Interviewer: What surface of the target does the binder cover?

Designer: The target is a MoaD/ThiS family protein from Actinomycetaceae. The binder, an antibody Fv, covers several strands, part of a helix and nearby loops. Every structure and outcome here is a computational prediction, and none comes from an assay.

Interviewer: The target sequence is: MRITIRYFAAASAAVGTESAVIEVADDSNETVVDLVRRSTDRDIDDLLAASSFLVNEELVDAQATLAQALGASSLSDEAVTSVADRSGIRLDVLPPFAGG

The starting antibody is: VH: EVQLQESGPSLVKPSQTLSLTCSVTGDSVASAYNSWIRKFPGNKLEYMGYINEEGVRVYHPSLKSRISITRDTSKNQYYLQLNSVTTEDTATYYCARGSLDYWGQGTSVTVSS VL: DIVLTQSPATLSVTPGDSVSLSCRASQSIRKYLHWYQQKSHESPRLLIKYASTRESGIPSRFSGSGSGTDFTLSINSVETEDFGMYFCQQALRAYTTFGGGTKLEIK

Structure prediction before any mutation:
Amino acid sequence: MRITIRYFAAASAAVGTESAVIEVADDSNETVVDLVRRSTDRDIDDLLAASSFLVNEELVDAQATLAQALGASSLSDEAVTSVADRSGIRLDVLPPFAGG
Amino acid sequence: EVQLQESGPSLVKPSQTLSLTCSVTGDSVASAYNSWIRKFPGNKLEYMGYINEEGVRVYHPSLKSRISITRDTSKNQYYLQLNSVTTEDTATYYCARGSLDYWGQGTSVTVSS
Amino acid sequence: DIVLTQSPATLSVTPGDSVSLSCRASQSIRKYLHWYQQKSHESPRLLIKYASTRESGIPSRFSGSGSGTDFTLSINSVETEDFGMYFCQQALRAYTTFGGGTKLEIK
């Protein structure tokens, strides 16, 4: 499946784009933070350690798998594939805000 | 079934802009990300870039100063513009969709004076 | 940048032979490797996703294996329709790259 990563504020500057699409295998055990890390060749580990993450506008643990973040046991679950096909899956990277 | 068809000029002069169109049928152009790929003489493939469902564009670093990928949802088309072409841009150009599981037939473009 | 190196550049075989094509990544891409076939005058065709998952409609004589940096596409009992170019693609990054290709040709 494909997911859209949106990089906000300092995350956008660190990666060099506001958005990207990555592929995720149907049986993936990758965590939310793993997915963001591998999306780019740039070293963003410090940024990621300080960031919060949303999956489809819901706050999630950085160490949750994508399936867990979507409330499923597997990315091949029909509920997950249906959401991906109809409205898509978005992963938002929100670095800490320092008052604007 | 989703189908893609490239169209545009087969001959472009150096320093001009190459403009190609991909016509999409069987699904909306805005329902998946859409890519341009080219194959050089000698069979080397280069991923040029894409436009995603939200209209966000990502380009090959070597091309990003002279490439533009756009779309028109009313015509169900997306486009490639490549500025300031040289003979090194001679290639077969493909549009492709999603996880590159749907490809157009390709259009051959020669850059020559 | 992730570089994919395919070997050999050319394989000359007789129909009925079994072959293996290699793709090596400059750094680990886990299982995010796809294989494509391109016959003369045709578009590339996706064969294998995620190193080993065969696409719908692809004959069972095609199989993929490997993870990390070393990947293999195997064709058991090559048929005349199998001759052409084979490319690997890394799908780990948001920005993808292709290998240089292996030409499978009749001996």

How do we tell their residues apart?

Designer: Binder residues are marked heavy or light, and unmarked ones are the target's. Numbering runs sequentially along each chain. Each variant is compared with its parent, the best design so far.

Interviewer: What happens with heavy E53D and light R93Y?

Designer: Heavy E53 has no steady contact, while light R93, in CDR-L3, hydrogen-bonds to the backbones of R38 and T40 and forms a salt bridge with D41. Predicted affinity falls sharply. The tyrosine only rests against R38, and light A94 loses its backbone bond to S39. These losses probably outweigh new salt bridges from heavy D53 and heavy E54 to R90.

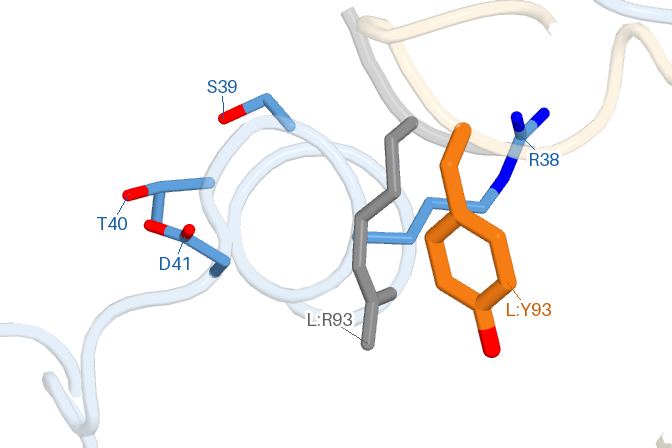
Light R93Y is shown with the old side chain gray, the new one orange, and target R38, S39, T40 and D41 blue. Each close-up shows one of several predicted models, with close polar atoms joined by dashes; a bond that most other predictions lack is treated as absent in the text.

Interviewer: And light L92V?

Designer: This CDR-L3 leucine lies against R38 and hydrogen-bonds to it through its own backbone. The swap is predicted to improve binding, and this variant becomes the parent. Valine keeps both contacts, so they don't explain the gain.

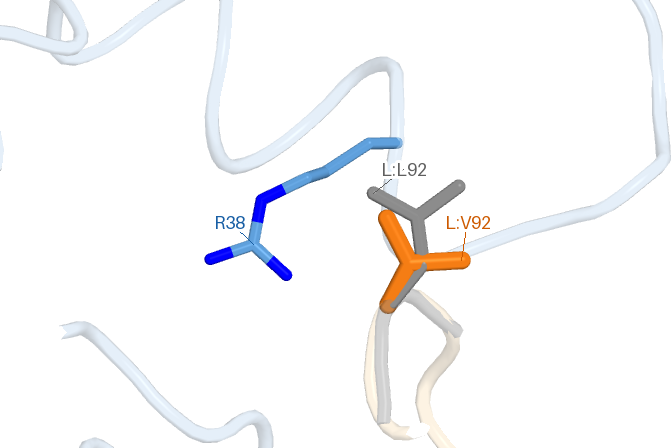
Light L92V is shown beside target R38.

Interviewer: What about light R30Y with light K31N?

Designer: These CDR-L1 residues form salt bridges with E30 and D27, respectively. The result is a large predicted loss. Neither replacement holds a contact, and the binder sits differently, suggesting that the positive charges help position it on this acidic loop.

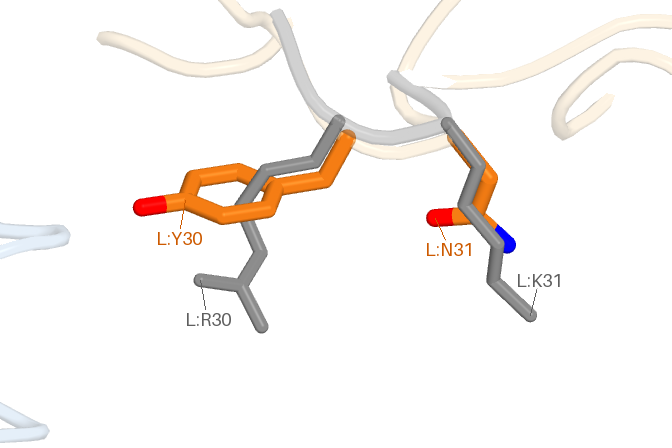
Light R30Y and light K31N are shown with the old binder laid onto the new pose.

Interviewer: And light R30Y alone?

Designer: The arginine lies along E30 and pairs with its charge. Predicted affinity falls, though less than with both swaps. Tyrosine merely grazes R38, so the missing salt bridge is the likely cost.

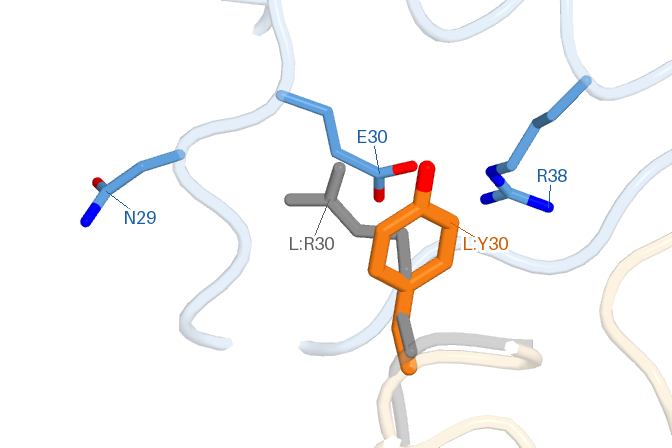
Light R30Y is shown with target N29, E30 and R38.

Interviewer: How does light A94W fare?

Designer: The alanine, in CDR-L3, shares a backbone-to-backbone hydrogen bond with S39. The swap is predicted to impair binding. Tryptophan keeps that bond and adds packing against V15, T17, A20 and T40, while heavy V56 leaves S19. The contacts don't readily explain the loss, though the bulk may be awkward to accommodate.

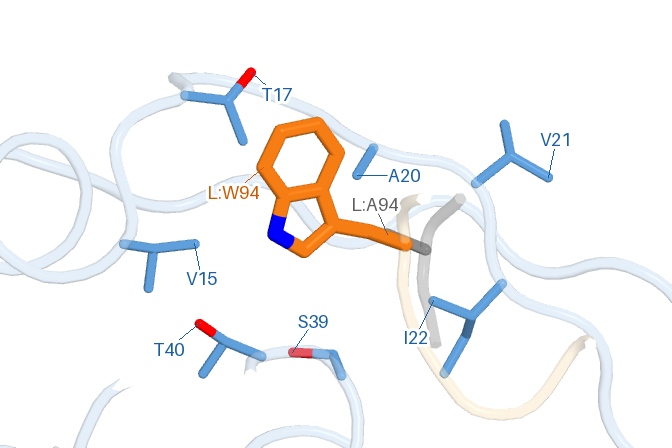
Light A94W is shown with target V15, T17, A20, S39 and T40.

Interviewer: What do heavy S99E and light R30G do?

Designer: Heavy S99, in CDR-H3, hydrogen-bonds to R2, and light R30 pairs with E30. Predicted affinity falls steeply. The binder adopts another pose, with the glutamate against target A98 and the glycine making no lasting contact. Losing the E30 bridge plausibly contributes again.

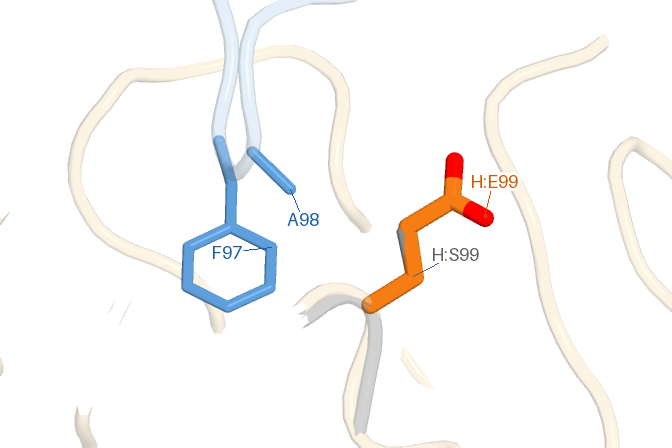
Heavy S99E is shown near target F97 and A98, with the old binder laid onto the new pose.

Interviewer: And heavy S99Y with light Y95D?

Designer: The serine bonds to R2, while light Y95, in CDR-L3, only brushes D41. This brings a large predicted loss. The new tyrosine contacts M1, R2 and E23, but the aspartate finds no partner and light R93 lets go of R38. Either the added bulk or a negative charge near D41 could be responsible.

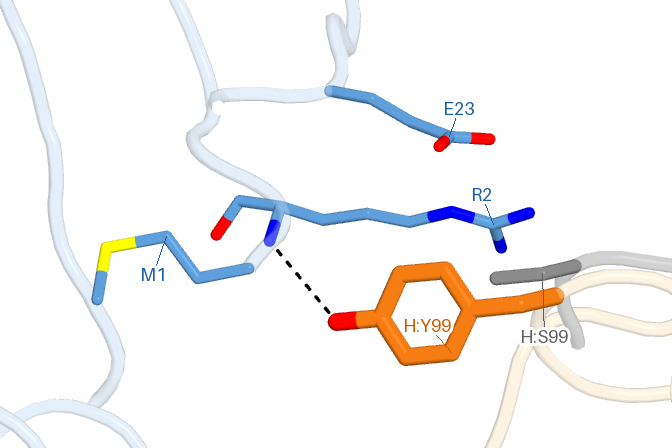
Heavy S99Y is shown with target M1, R2 and E23.

Interviewer: What about light Y32L with light A94S?

Designer: Light Y32, in CDR-L1, nestles among V24, A25, E30 and R38, hydrogen-bonding to the latter two and the A25 backbone. Light A94 bonds to S39. The pair is predicted to impair binding severely. No reliable pose emerges, so blaming the loss of the tyrosine's network is only an inference.

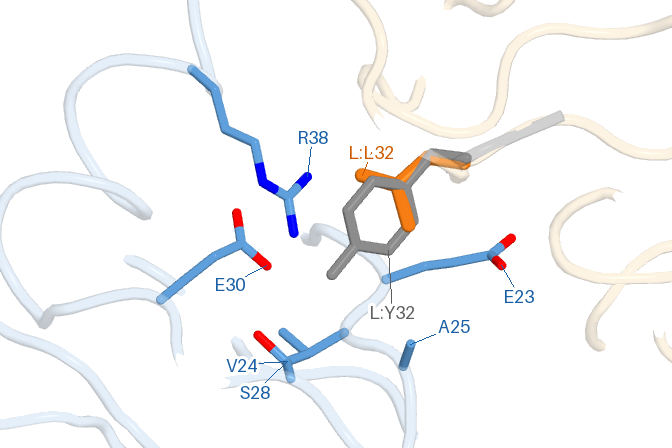
Light Y32L is laid onto the earlier design's pose, near target V24, A25, E30 and R38.

Interviewer: And light Y32M with light Y95N?

Designer: The first tyrosine holds that same network, and the second skims D41. Predicted affinity falls a long way. The binder's placement is again too uncertain to read contacts from. Methionine is hydrophobic but lacks the ring and hydroxyl, which may be what this site needs.

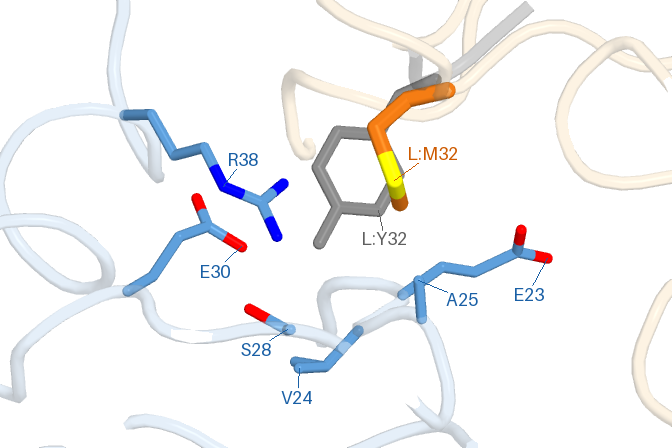
Light Y32M is shown with target V24, A25, E30 and R38.

Interviewer: What does light Y32P do by itself?

Designer: It replaces the tyrosine linking A25 and E30 in the loop to R38 in the helix. The predicted loss is large. Proline makes no stable contact and the pose changes. This isolates the position's importance, although proline may also distort the binder's backbone.

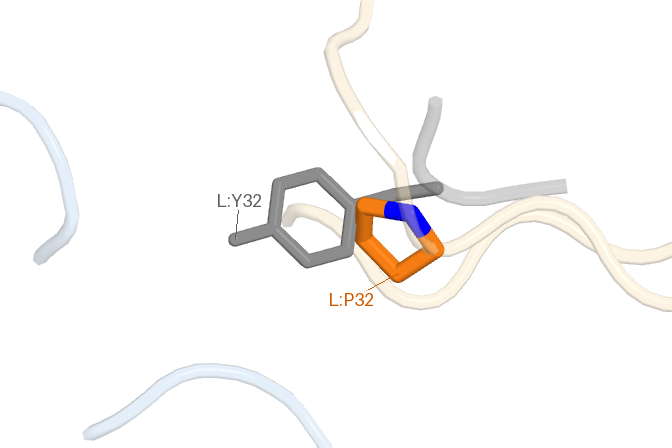
Light Y32P is shown with the old binder laid onto the new pose.

Interviewer: How about light A91R with light V92E?

Designer: In CDR-L3, the alanine lightly touches E23 and R38, and the valine sits against R38. Predicted affinity falls sharply. Arginine forms a salt bridge with E23 but approaches the positive R2, and light H34 loses its bond to E23. Glutamate keeps only the backbone bond to R38. Repulsion and lost packing may both contribute.

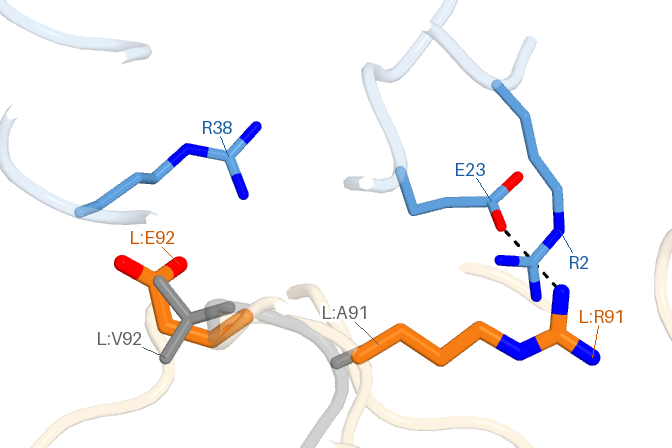
Light A91R and light V92E are shown with target R2, E23 and R38.

Interviewer: And heavy Y33D with heavy N34W?

Designer: In CDR-H1, the tyrosine leans on R2 and V21, while the asparagine has no regular target contact. Predicted affinity rises, and both swaps pass into the new parent. Aspartate forms a salt bridge with R2 and still touches V21. That charge pairing is a plausible reason, but the tryptophan, despite making no steady contact, could help indirectly.

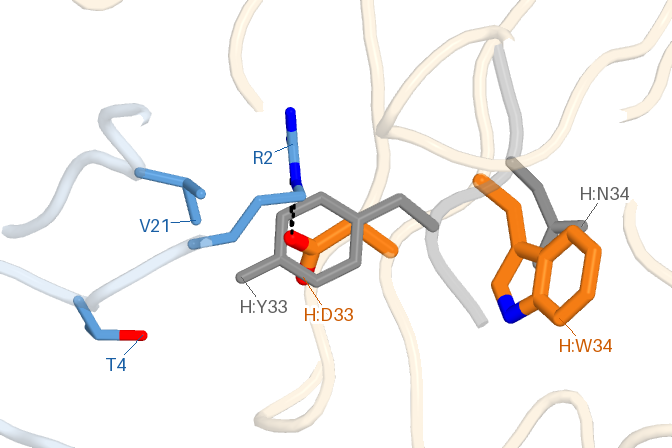
Heavy Y33D and heavy N34W are shown with target R2, T4 and V21.

Interviewer: What comes of heavy E54D with light V92F?

Designer: The glutamate, in CDR-H2, just reaches R6 and R90, and the valine rests on R38. There is a predicted gain, so both swaps carry forward. The shorter aspartate forms a salt bridge with R90, while phenylalanine preserves the packing and backbone bond to R38. Better charge placement, a broader face against the arginine, or both could explain it.

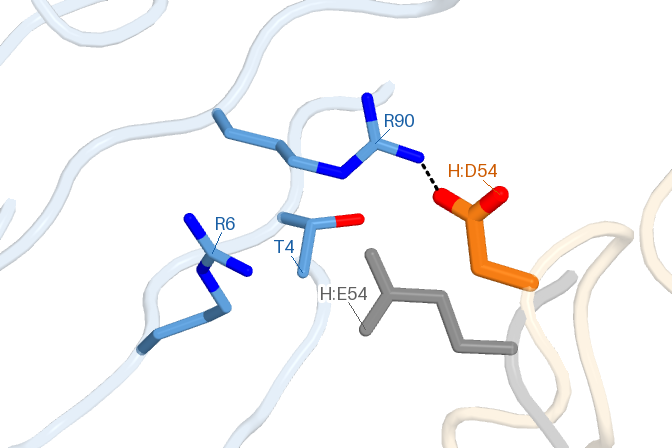
Heavy E54D is shown with target T4, R6 and R90.

Interviewer: And heavy D33Y with light F92L?

Designer: The aspartate pairs with R2, and the phenylalanine lies against R38. Restoring the starting residues is predicted to impair binding greatly. Tyrosine touches R2 and V21 without a salt bridge, and leucine keeps the R38 contacts. That fits a preference for an acid beside R2, though leucine may share the blame.

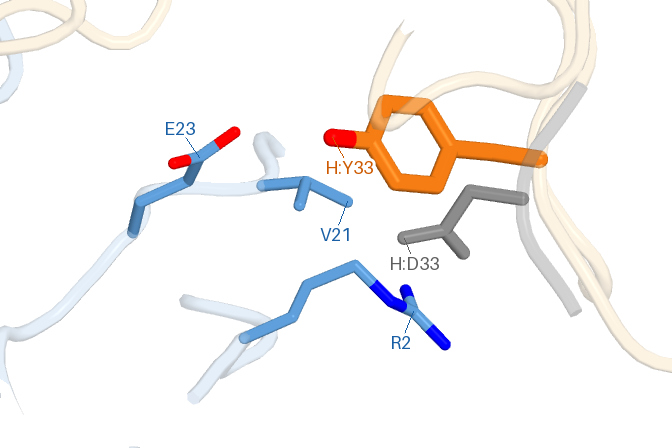
Heavy D33Y is shown with target R2, V21 and E23.

Interviewer: What about heavy Y50W with light Y32H?

Designer: Heavy Y50, in CDR-H2, touches V21 and hydrogen-bonds to its backbone, while light Y32 bonds to A25, E30 and R38. Predicted affinity falls steeply. Tryptophan meets A20 and V21 without the hydrogen bond, and histidine makes only glancing contacts. Aromatic character alone seems insufficient at one or both sites.

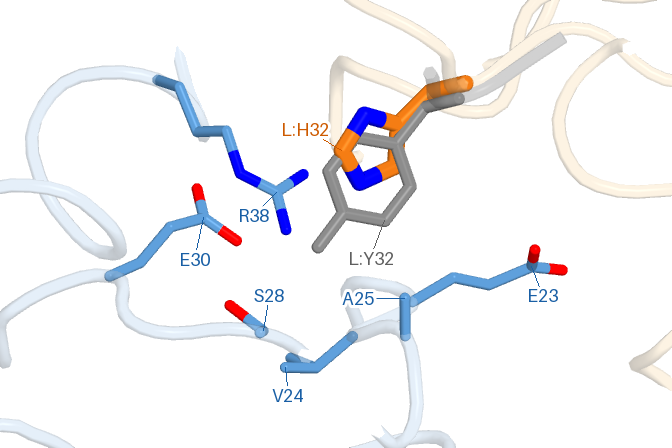
Light Y32H is shown with target E23, A25, E30 and R38.

Interviewer: How do heavy D54H and light R93K fare?

Designer: The aspartate pairs with R90. The arginine pairs with D41, touches T40 and bonds to the R38 backbone. The outcome is a predicted loss. Histidine only grazes T4. Lysine keeps the D41 bridge and bonds to the T40 backbone, but light A94 loses its S39 bond. That rearrangement or the missing R90 bridge could account for it.

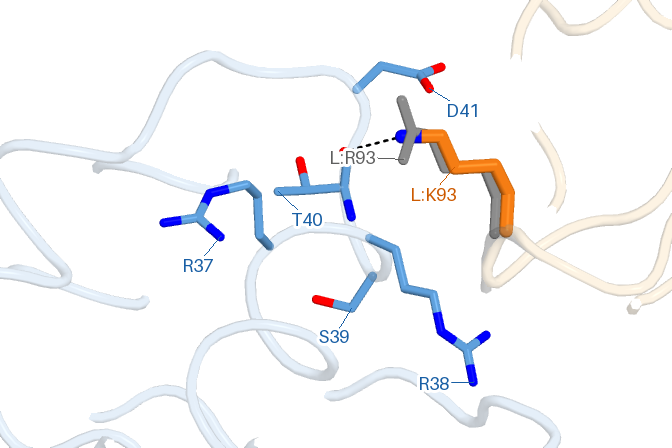
Light R93K is shown with target R38, S39, T40 and D41.

Interviewer: And light F92L with light A94L?

Designer: The phenylalanine covers R38, and the alanine's backbone bonds to S39. Together the swaps give a large predicted loss. Light L92 retains its R38 contacts, but light L94 loses the S39 bond, and light R93 no longer bonds to R38. The loop probably sits less well against the end of the helix.

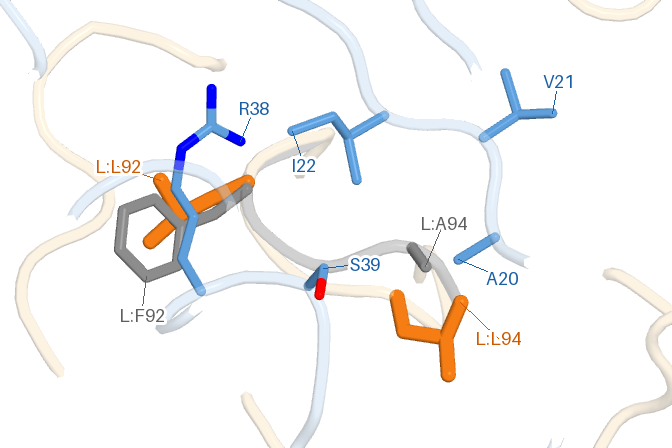
Light A94L and light F92L are shown with target A20, R38 and S39.

Interviewer: What does light Y95Q do?

Designer: In this parent the tyrosine has no persistent target contact. Predicted affinity is essentially unchanged, and the parent stays. Glutamine has no such contact either, suggesting that this side chain contributes little.

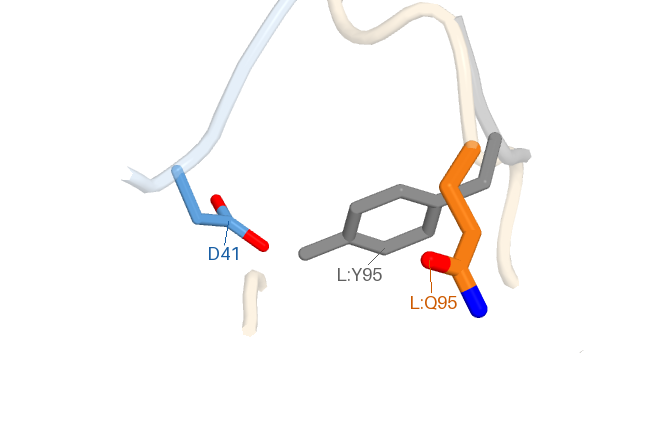
Light Y95Q is shown with target D41.

Interviewer: Which design is best overall?

Designer: The one carrying heavy Y33D, heavy N34W, heavy E54D and light L92F, the last reached by way of valine. Its predicted affinity is far above that of the start, and its interface is modelled with confidence.

Its sequence is: VH: EVQLQESGPSLVKPSQTLSLTCSVTGDSVASADWSWIRKFPGNKLEYMGYINEDGVRVYHPSLKSRISITRDTSKNQYYLQLNSVTTEDTATYYCARGSLDYWGQGTSVTVSS VL: DIVLTQSPATLSVTPGDSVSLSCRASQSIRKYLHWYQQKSHESPRLLIKYASTRESGIPSRFSGSGSGTDFTLSINSVETEDFGMYFCQQAFRAYTTFGGGTKLEIK

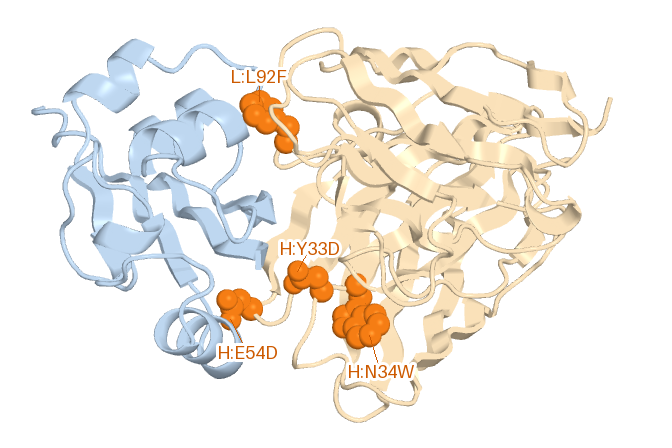
The whole final complex is shown with the target pale blue, the binder pale orange, and side chains that differ from the start as orange spheres.

Interviewer: So what does this target want from a binder?

Designer: The predictions favor matching its charges patch by patch: aspartates at heavy 33 and heavy 54 facing R2 and R90, and positive side chains at light 30, light 31 and light 93 facing E30, D27 and D41. They favor tyrosine at light 32, whose ring and hydroxyl link loop and helix, and probably at heavy 50, which bonds to the V21 backbone. Against R38, light 92 appears to suit valine or phenylalanine better than leucine. Light 94 seems best left as alanine, with its backbone bonded to S39. Many of these preferences rest on paired swaps, so individual credit is uncertain.

The predictions discourage replacing light Y32, removing those salt bridges, adding bulk at light 94 and, more tentatively, placing a positive charge near R2. Extra contacts alone are a poor guide, since several variants gain them while predicted affinity falls.